# Interface edits in an antibody Fv against early nodulin-like protein 7

The starting design was an antibody Fv modelled across strands and loops of early nodulin-like protein 7 from Arabidopsis thaliana. All structures and binding effects came from computation, not measurement.

Target: AEGPRDFKVGDEFGWRVPLQNDSAVYSHWASSNRFHIGDSLSFVYDKDSVMEVDKWGFYHCNGSDPITAFDNGNSTFDLDRPGLFYFISGSNQHCTSGQRLIVEVMHIHQHHDHDASMPPSMSPLSNSASPYASASASS

Starting design: VH: QVQLVQSGAEVKKPGASVKVSCKAFGYTFLLYQIHWVRQAPGQGLEWVGWIAPYNGAARYAQKFQGRVTMTRDTSISTAYMELSRLRSDDTAVYYCARKDSDPPIPAFAYWGQGTMVTVSS VL: DIQMTQSPSSVSASVGDRVTIACQASQSITKNLNWYQQRPGKAPQLLIYKASSLHSGVPSRFSGSGSGTDFTLTINSLQPEDFATYYCQQYQSTPYTFGGGTKLEIK

A model of the two together, with the target as the first chain:
Amino acid sequence: AEGPRDFKVGDEFGWRVPLQNDSAVYSHWASSNRFHIGDSLSFVYDKDSVMEVDKWGFYHCNGSDPITAFDNGNSTFDLDRPGLFYFISGSNQHCTSGQRLIVEVMHIHQHHDHDASMPPSMSPLSNSASPYASASASS
Amino acid sequence: QVQLVQSGAEVKKPGASVKVSCKAFGYTFLLYQIHWVRQAPGQGLEWVGWIAPYNGAARYAQKFQGRVTMTRDTSISTAYMELSRLRSDDTAVYYCARKDSDPPIPAFAYWGQGTMVTVSS
Amino acid sequence: DIQMTQSPSSVSASVGDRVTIACQASQSITKNLNWYQQRPGKAPQLLIYKASSLHSGVPSRFSGSGSGTDFTLTINSLQPEDFATYYCQQYQSTPYTFGGGTKLEIK
């Protein structure tokens, strides 16, 4: 069994407003990784923030009542349950410009009587995390 | 309906080890971390660490690194915390706890009843 | 590590009083703060999360406020069952840390 892994969100790009020609940078980053309970996310940023919000807050870029919020420039978030986690910049402008992220933590429940290789179809959005699939609020 | 039930009180001598159990009821044990928090008599609360039952991953407060090991037995939905090389200042009630997850609340909503561990010569 | 300082360490008050308990963090924790109530011989019980959100089933006489480093728990119209020790707890970073507690004694 692999131990917990720490992921730097956006790799060397970090947590910032996406470039105009790469507005899906975070959904691409999330889809290239697999997340398990016990892993962590590190957000590295300057003069910004990161907030965990519920689904509604994510699609509306609303950080007024976050589940968790950080503004210290280097924030670590533990993935402590299965399912979807929604993150936004606390700046509405940054969030609507694509600075937001969905992470899906692996779910094992539906195929307990099968091999450990469970199809990802139960919660595909996080593994293929796409601001466009989630971007009804970007209009 | 979520319930965490812990093993009984323990009396140990300095230098020994203790292993406290926490059996989970009313939810899918594999899916949620178990945290451990201790409280010395008449004192406040101190976080020890967590274990993820799914894969056995664990993280410990630096103060306990090297002396604490958290494990689980998924077949009986039970988490364990073992503390070695006990000292008199390890005398405390040890709690297991879990966060609420629906909706996600970043706080310990469920606690075991506590296990008193007494370290005396 | 983030240090959490509670004041006062104890308070004595009468039924019906308004009581305010303070909690200060050694660095900004934004609103990443919880409050717990612990009755003698019992495990802690969650009262407030995210500085000001009431946990399900908690009476509305409890309220929390603050952000950054300074936080308060307020109990309006103190009841006999509110005799307990109250702890704040930060979840900004591990190790999670708790305040030293405030023991509330009812006359």

Binder residues carry the prefix H: (heavy chain) or L: (light chain), and target residues carry none. Numbering is sequential along each chain.

In the heavy chain, CDR-H1 lay against target Asp80, Arg81, Pro82 and Ile108, and CDR-H2 covered Pro4 and His36 to Gly38. Salt bridges joined H:Arg59 to Asp6 and H:Lys99 to Asp80. The light chain followed the target from Asp65 to Phe70, making several hydrogen bonds to its backbone. Each mutant was compared with the reference, the best design up to that point.

## CDR-H1, CDR-H2 and CDR-L1

The first mutant combined H:W50H with L:N32H. H:Trp50 had rested on Gly38, and L:Asn32 had hydrogen-bonded to the Ala69 backbone. The predicted consequence was far weaker binding. No reliable bound structure emerged, and this mutant alone could not show which edit was responsible.

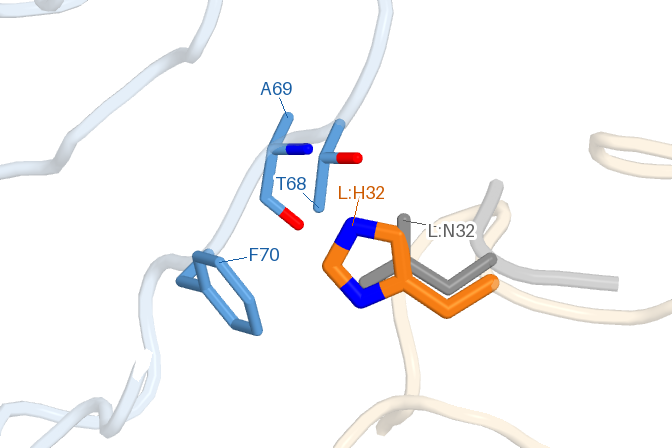
L:N32H near Thr68, Ala69 and Phe70, with the old side chain gray, the new one orange and target residues blue. Throughout, dashed lines are the polar contacts of just the one model drawn; a bond that most other predictions lack is treated as absent in the text.

H:Q33R and L:T30N replaced a glutamine lying against Asp80 and a threonine that bonded to the Ala69 backbone and touched Phe70. The computed verdict on binding was strongly unfavorable. The complex could not be modelled with confidence, so nothing showed that the arginine paired with Asp80, and the two effects remained unseparated.

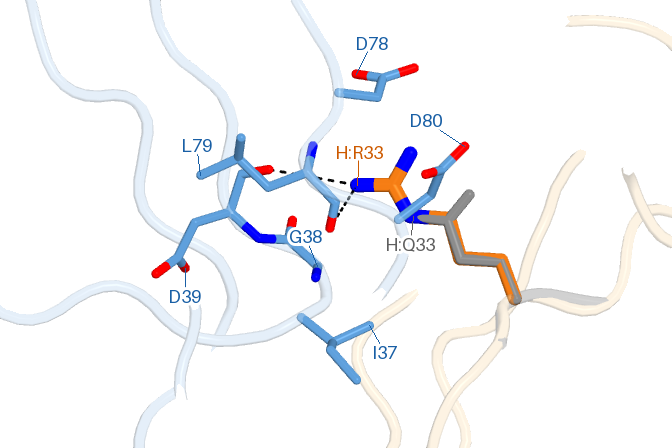
H:Q33R near Ile37 to Asp39 and Asp78 to Asp80, with the old binder superposed on the new pose.

H:N55Y enlarged a CDR-H2 residue that had only grazed His36, Ile37 and the target's N terminus. Following this edit, the Fv was expected to bind about as tightly as the reference. The tyrosine contacted Gly3, Pro4 and His36 and hydrogen-bonded to Asp39 and the Ile37 backbone. However, H:Arg59 lost Pro4 and its salt bridge to Asp6, which may have cancelled those gains.

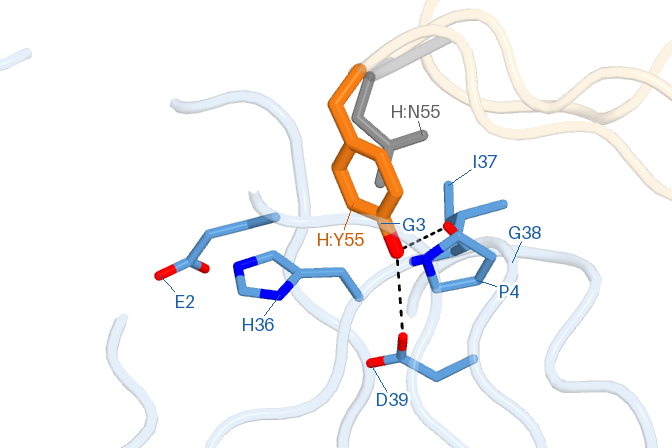
H:N55Y beside Glu2 to Pro4 and His36 to Asp39.

## CDR-H3 and the light-chain loops

H:P104W put a large aromatic ring in CDR-H3, where proline had met Arg81. The edit was predicted to be affinity-neutral. Tryptophan reached Asp54, Asp65 and Ile67, and H:Pro103 took over at Arg81, but H:Tyr32 and H:Ala52 lost their packing. One set of contacts appeared to have been traded for another.

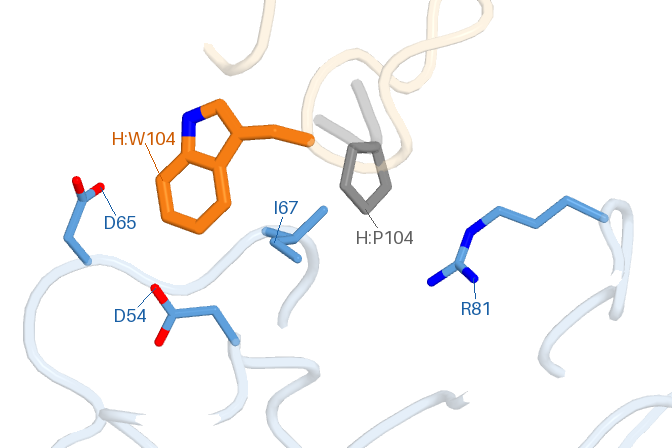
H:P104W with Asp54, Asp65, Ile67 and Arg81.

L:N32H was then made alone, replacing the amide that bonded to the Ala69 backbone. Modelled binding worsened sharply, and no dependable pose was found. This edit was therefore enough to account for the first mutant's result, leaving the effect of H:W50H unknown. The bulkier imidazole probably could not reproduce the amide's hydrogen-bond geometry against the strand.

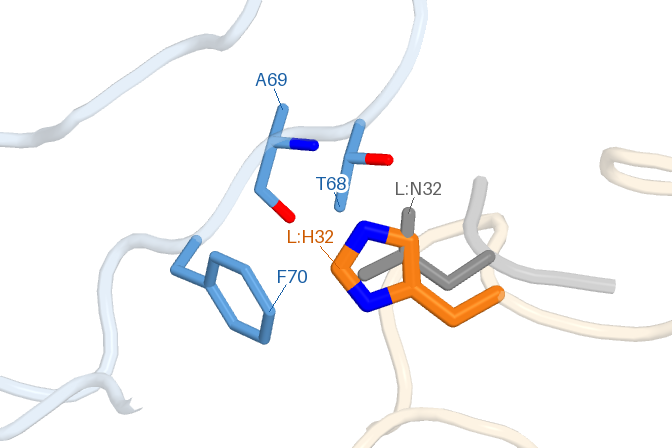
L:N32H as a single edit beside Thr68, Ala69 and Phe70.

L:K50M removed the charge from a CDR-L2 lysine that had paired with Asp65, bonded to the Pro66 backbone and leaned on Ile67. For this edit, the binding prediction was highly unfavorable, and the Fv's placement became uncertain. Methionine offers a similarly long chain without the amine, suggesting that the polar contacts mattered most.

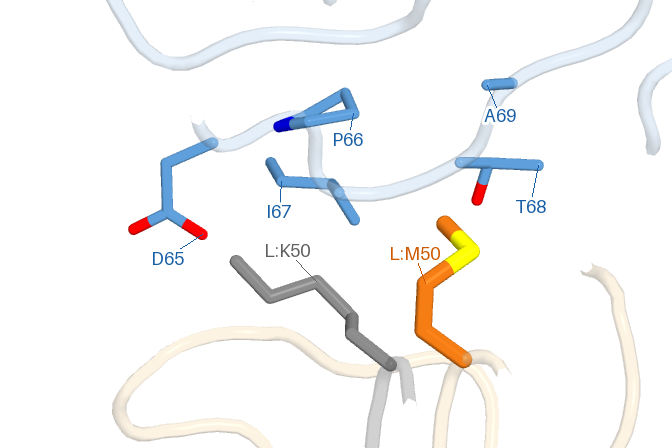
L:K50M alongside Asp65 to Ala69.

L:T94R lengthened a CDR-L3 residue that had scarcely reached Asp78. With this edit, the Fv was predicted to bind more tightly, and the mutant became the reference. Arginine formed a salt bridge with Asp78, probably because it supplied both reach and a complementary charge. The pose also shifted, adding hydrogen bonds from L:Tyr96 to Asp78 and L:Gln92 to Asn72, while L:Thr30 switched its bond from Ala69 to Asp71.

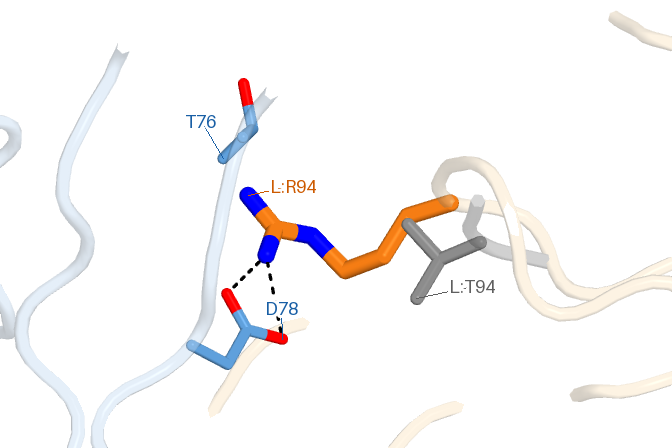
L:T94R with Thr76 and Asp78.

## CDR-H2 against target His36 to Gly38

H:N55I made a hydrophobic residue of an asparagine that now bonded to the Ile37 backbone. The edit was computed to be neutral for affinity. Isoleucine only brushed His36, Ile37 and Ile108. CDR-H1 gained contacts with Ser117 and Met118, while the light chain lost its bonds to Asp71 and Asn72. Together with H:N55Y, this suggested a tolerant position.

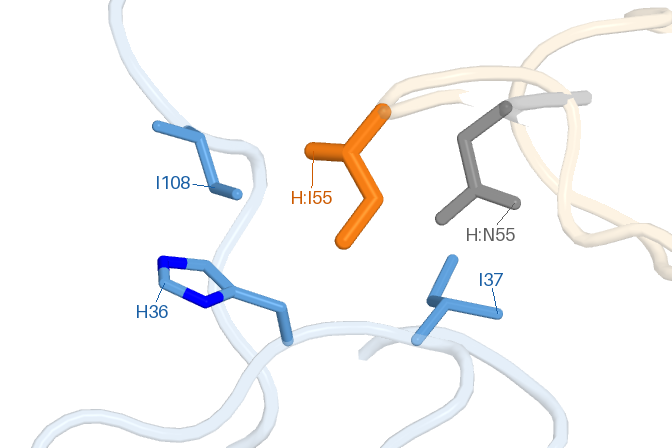
H:N55I near His36, Ile37 and Ile108.

H:W50N exchanged the indole resting on Gly38 for a small amide. Predicted binding improved, and the edit was carried forward with L:T94R. Asparagine made no persistent target contact, but the Fv moved: H:Gln33 met Ile37, L:Lys50 regained Ile67 and L:Thr30 returned its bond from Asp71 to Ala69, while L:Gln92 released Asn72. Removing bulk may have let the surrounding loops settle better.

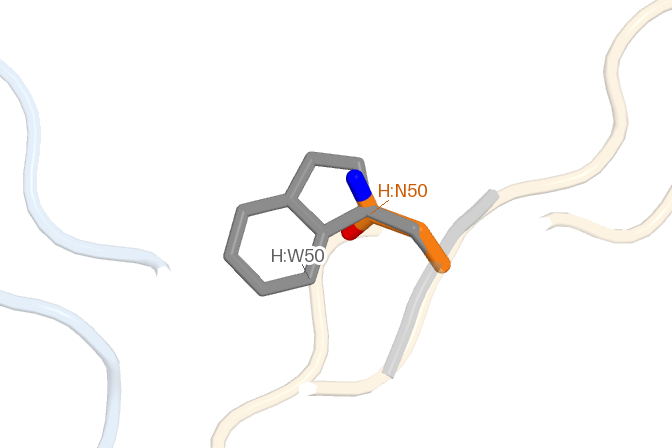
H:W50N, with the old binder superposed on the new pose and no target residue close enough to draw.

H:Y54E placed an acid where tyrosine had lain against His36 and Met106. The computed verdict was probably unfavorable, and the reference was retained. In a shifted pose, glutamate contacted His107 to His109 and bonded to the backbones of Ile108 and His109. These contacts did not clearly explain a loss.

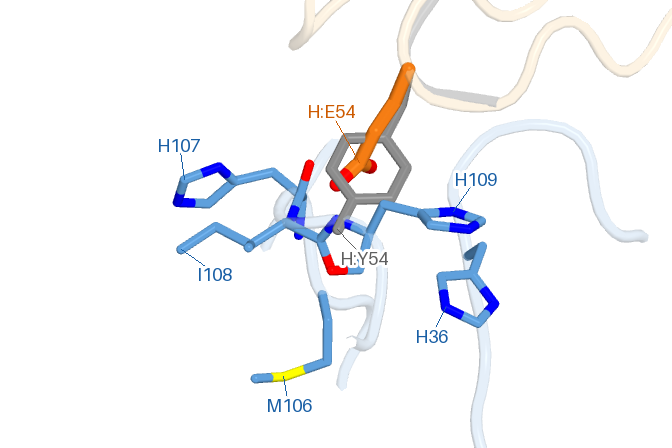
H:Y54E with His36 and Met106 to His109.

## CDR-H3, CDR-L1 and CDR-L3

H:P104A removed the proline ring that sat against Arg81. After this edit, expected binding stayed close to that of the reference. Alanine only skimmed Ile67, and a change in pose brought H:Thr28 and H:Phe29 to Asp113. Since both alanine and tryptophan were tolerated, the proline seemed dispensable.

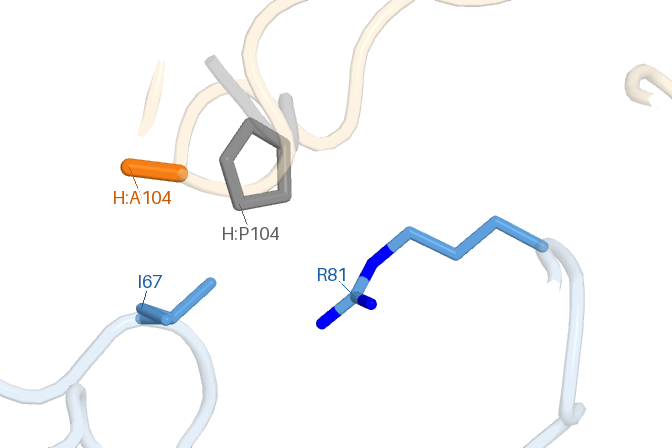
H:P104A with Ile67 and Arg81.

H:A109M extended a CDR-H3 residue that had no stable contact with the target. The prediction classed it as affinity-neutral. Methionine met Ala137 and Ser138 as the pose moved, H:Gln3 reached Pro119 and Ser123, and L:Lys50 lost its bond to Pro66. The new contacts involved the target's serine-rich tail, which is likely flexible and may contribute little.

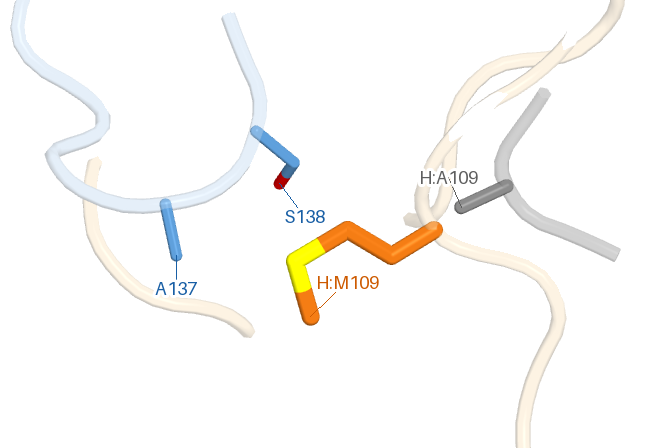
H:A109M beside Ala137 and Ser138.

L:T30V and L:R94T together replaced the threonine bonded to the Ala69 backbone and reverted the arginine paired with Asp78. Binding worsened in the model. Valine lay against Ala69 and Phe70 without the hydrogen bond, and the restored threonine hardly reached Asp78. The earlier L:T94R result pointed to the lost salt bridge as a likely cause, but the valine's share was unresolved.

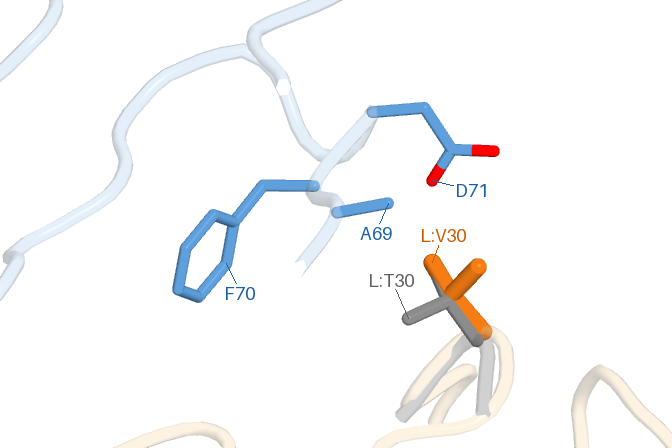
L:T30V with Ala69, Phe70 and Asp71.

H:P106Y and H:Y110V changed two CDR-H3 residues, a proline in marginal contact with Thr68 and a tyrosine with no lasting target contact. The predicted verdict on the pair was slightly favorable, and both edits entered the reference. H:Tyr106 hydrogen-bonded to Glu52 and nestled against Thr68 and Phe77. In the adjusted pose, H:Asn55 bonded to the Ile37 backbone and the H:Ser101 backbone to Arg81, which H:Pro104 had left. An aromatic ring with a hydroxyl plausibly suited this mixed polar and nonpolar patch, although neither edit was tested alone.

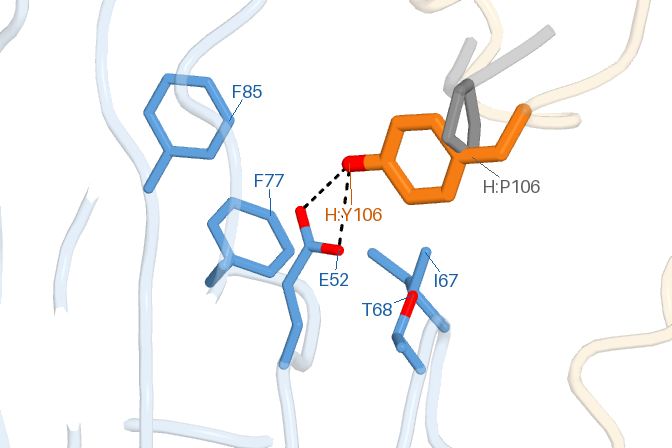
H:P106Y among Glu52, Ile67, Thr68, Phe77 and Phe85.

## CDR-H2 and the first loop of each chain

H:Y54E was made again in this reference, where the tyrosine contacted Ile37 and Ile108. Following the edit, the Fv was predicted to bind about as tightly as before. Glutamate touched Ile37 and His107 and bonded to the Ile108 backbone, while other contacts came and went. Glutamate thus gave no computed advantage in either background, perhaps because its backbone bonding at best offset the lost ring.

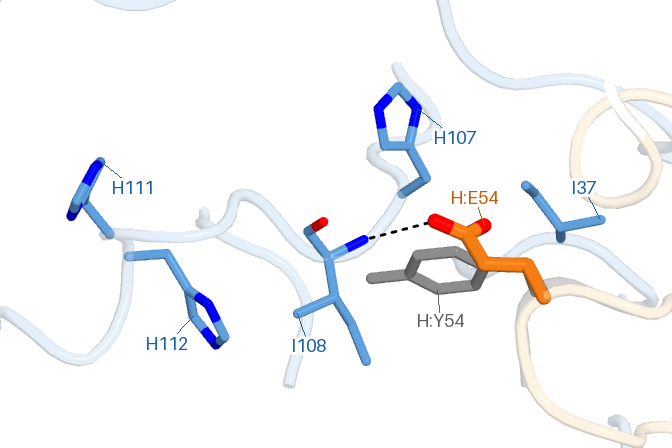
H:Y54E with Ile37, His107, Ile108, His111 and His112.

L:Q27N shortened a CDR-L1 glutamine that had lightly touched Asn72. Its modelled effect on affinity was neutral. Asparagine held no regular contact, L:Ser28 lost its bond to Asp71, and H:Arg98 and H:Pro103 met the target's tail. The position was probably too peripheral for so conservative an edit to matter.

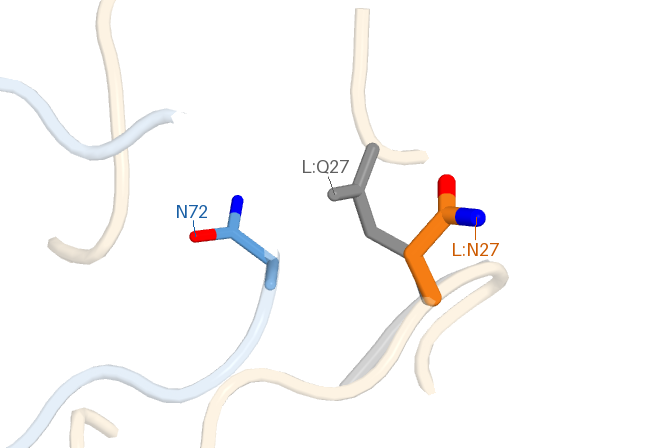
L:Q27N near Asn72.

H:Q33F substituted an aromatic ring for the CDR-H1 glutamine beside Asp80. Predicted binding fell steeply. Phenylalanine contacted Ile37, Gly38 and Asp80, but the pose changed, with H:Tyr54 leaving Ile37 and both H:Ser101 and H:Asp102 losing interactions with Arg81. A bulky residue may crowd this site, which would also fit the double mutant containing H:Q33R.

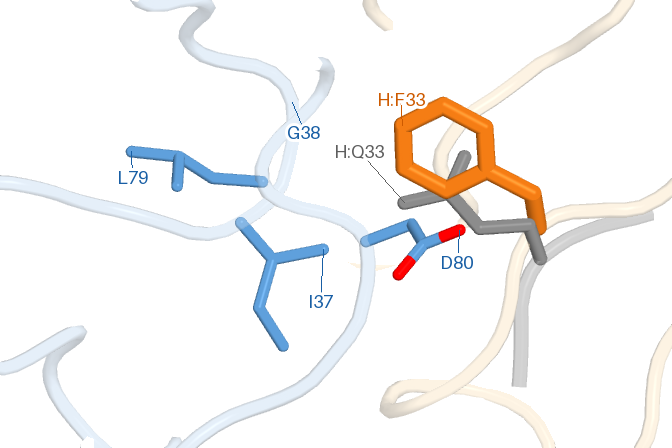
H:Q33F with Ile37, Gly38, Leu79 and Asp80.

## The whole interface

The best design carried H:W50N, H:P106Y, H:Y110V and L:T94R. It was predicted to bind far better than the starting design, and its interface was modelled with confidence.

Final design: VH: QVQLVQSGAEVKKPGASVKVSCKAFGYTFLLYQIHWVRQAPGQGLEWVGNIAPYNGAARYAQKFQGRVTMTRDTSISTAYMELSRLRSDDTAVYYCARKDSDPPIYAFAVWGQGTMVTVSS VL: DIQMTQSPSSVSASVGDRVTIACQASQSITKNLNWYQQRPGKAPQLLIYKASSLHSGVPSRFSGSGSGTDFTLTINSLQPEDFATYYCQQYQSRPYTFGGGTKLEIK

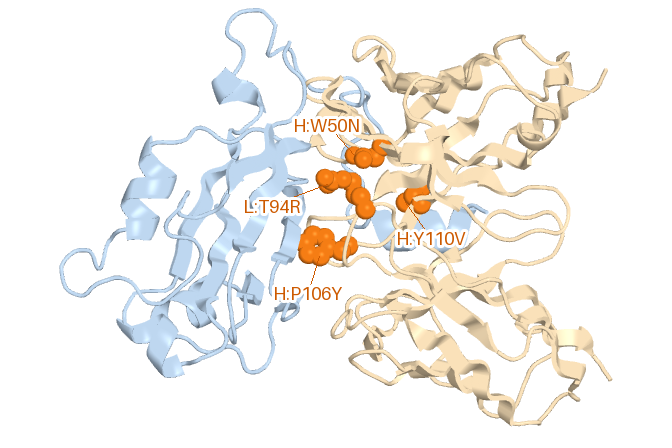
The final complex, with the target pale blue, the binder pale orange and side chains that differ from the start as orange spheres.

The predictions favored a binder that met the target's aspartates with long, positive side chains. The evidence was most direct for L:Lys50 at Asp65 and L:Arg94 at Asp78. H:Arg59 at Asp6 and H:Lys99 at Asp80 fitted the pattern but were never edited. Small polar residues, L:Asn32 and less certainly L:Thr30, suited the Ala69 backbone, while the unedited H:Leu30 and H:Leu31 covered Ile108.

In the heavy chain, the predictions preferred asparagine to tryptophan at H:50 and favored keeping glutamine at H:33. Tyrosine at H:106, facing Glu52 and Phe77, was slightly favored in combination with valine at H:110. Positions H:55, H:104, H:109 and L:27 accepted the edits tried without benefit.

The predictions argued against histidine at L:32, loss of charge at L:50 or L:94, bulk at H:33 and, tentatively, glutamate at H:54. Added contacts often brought no computed gain, particularly when they displaced existing ones or fell on the target's tail.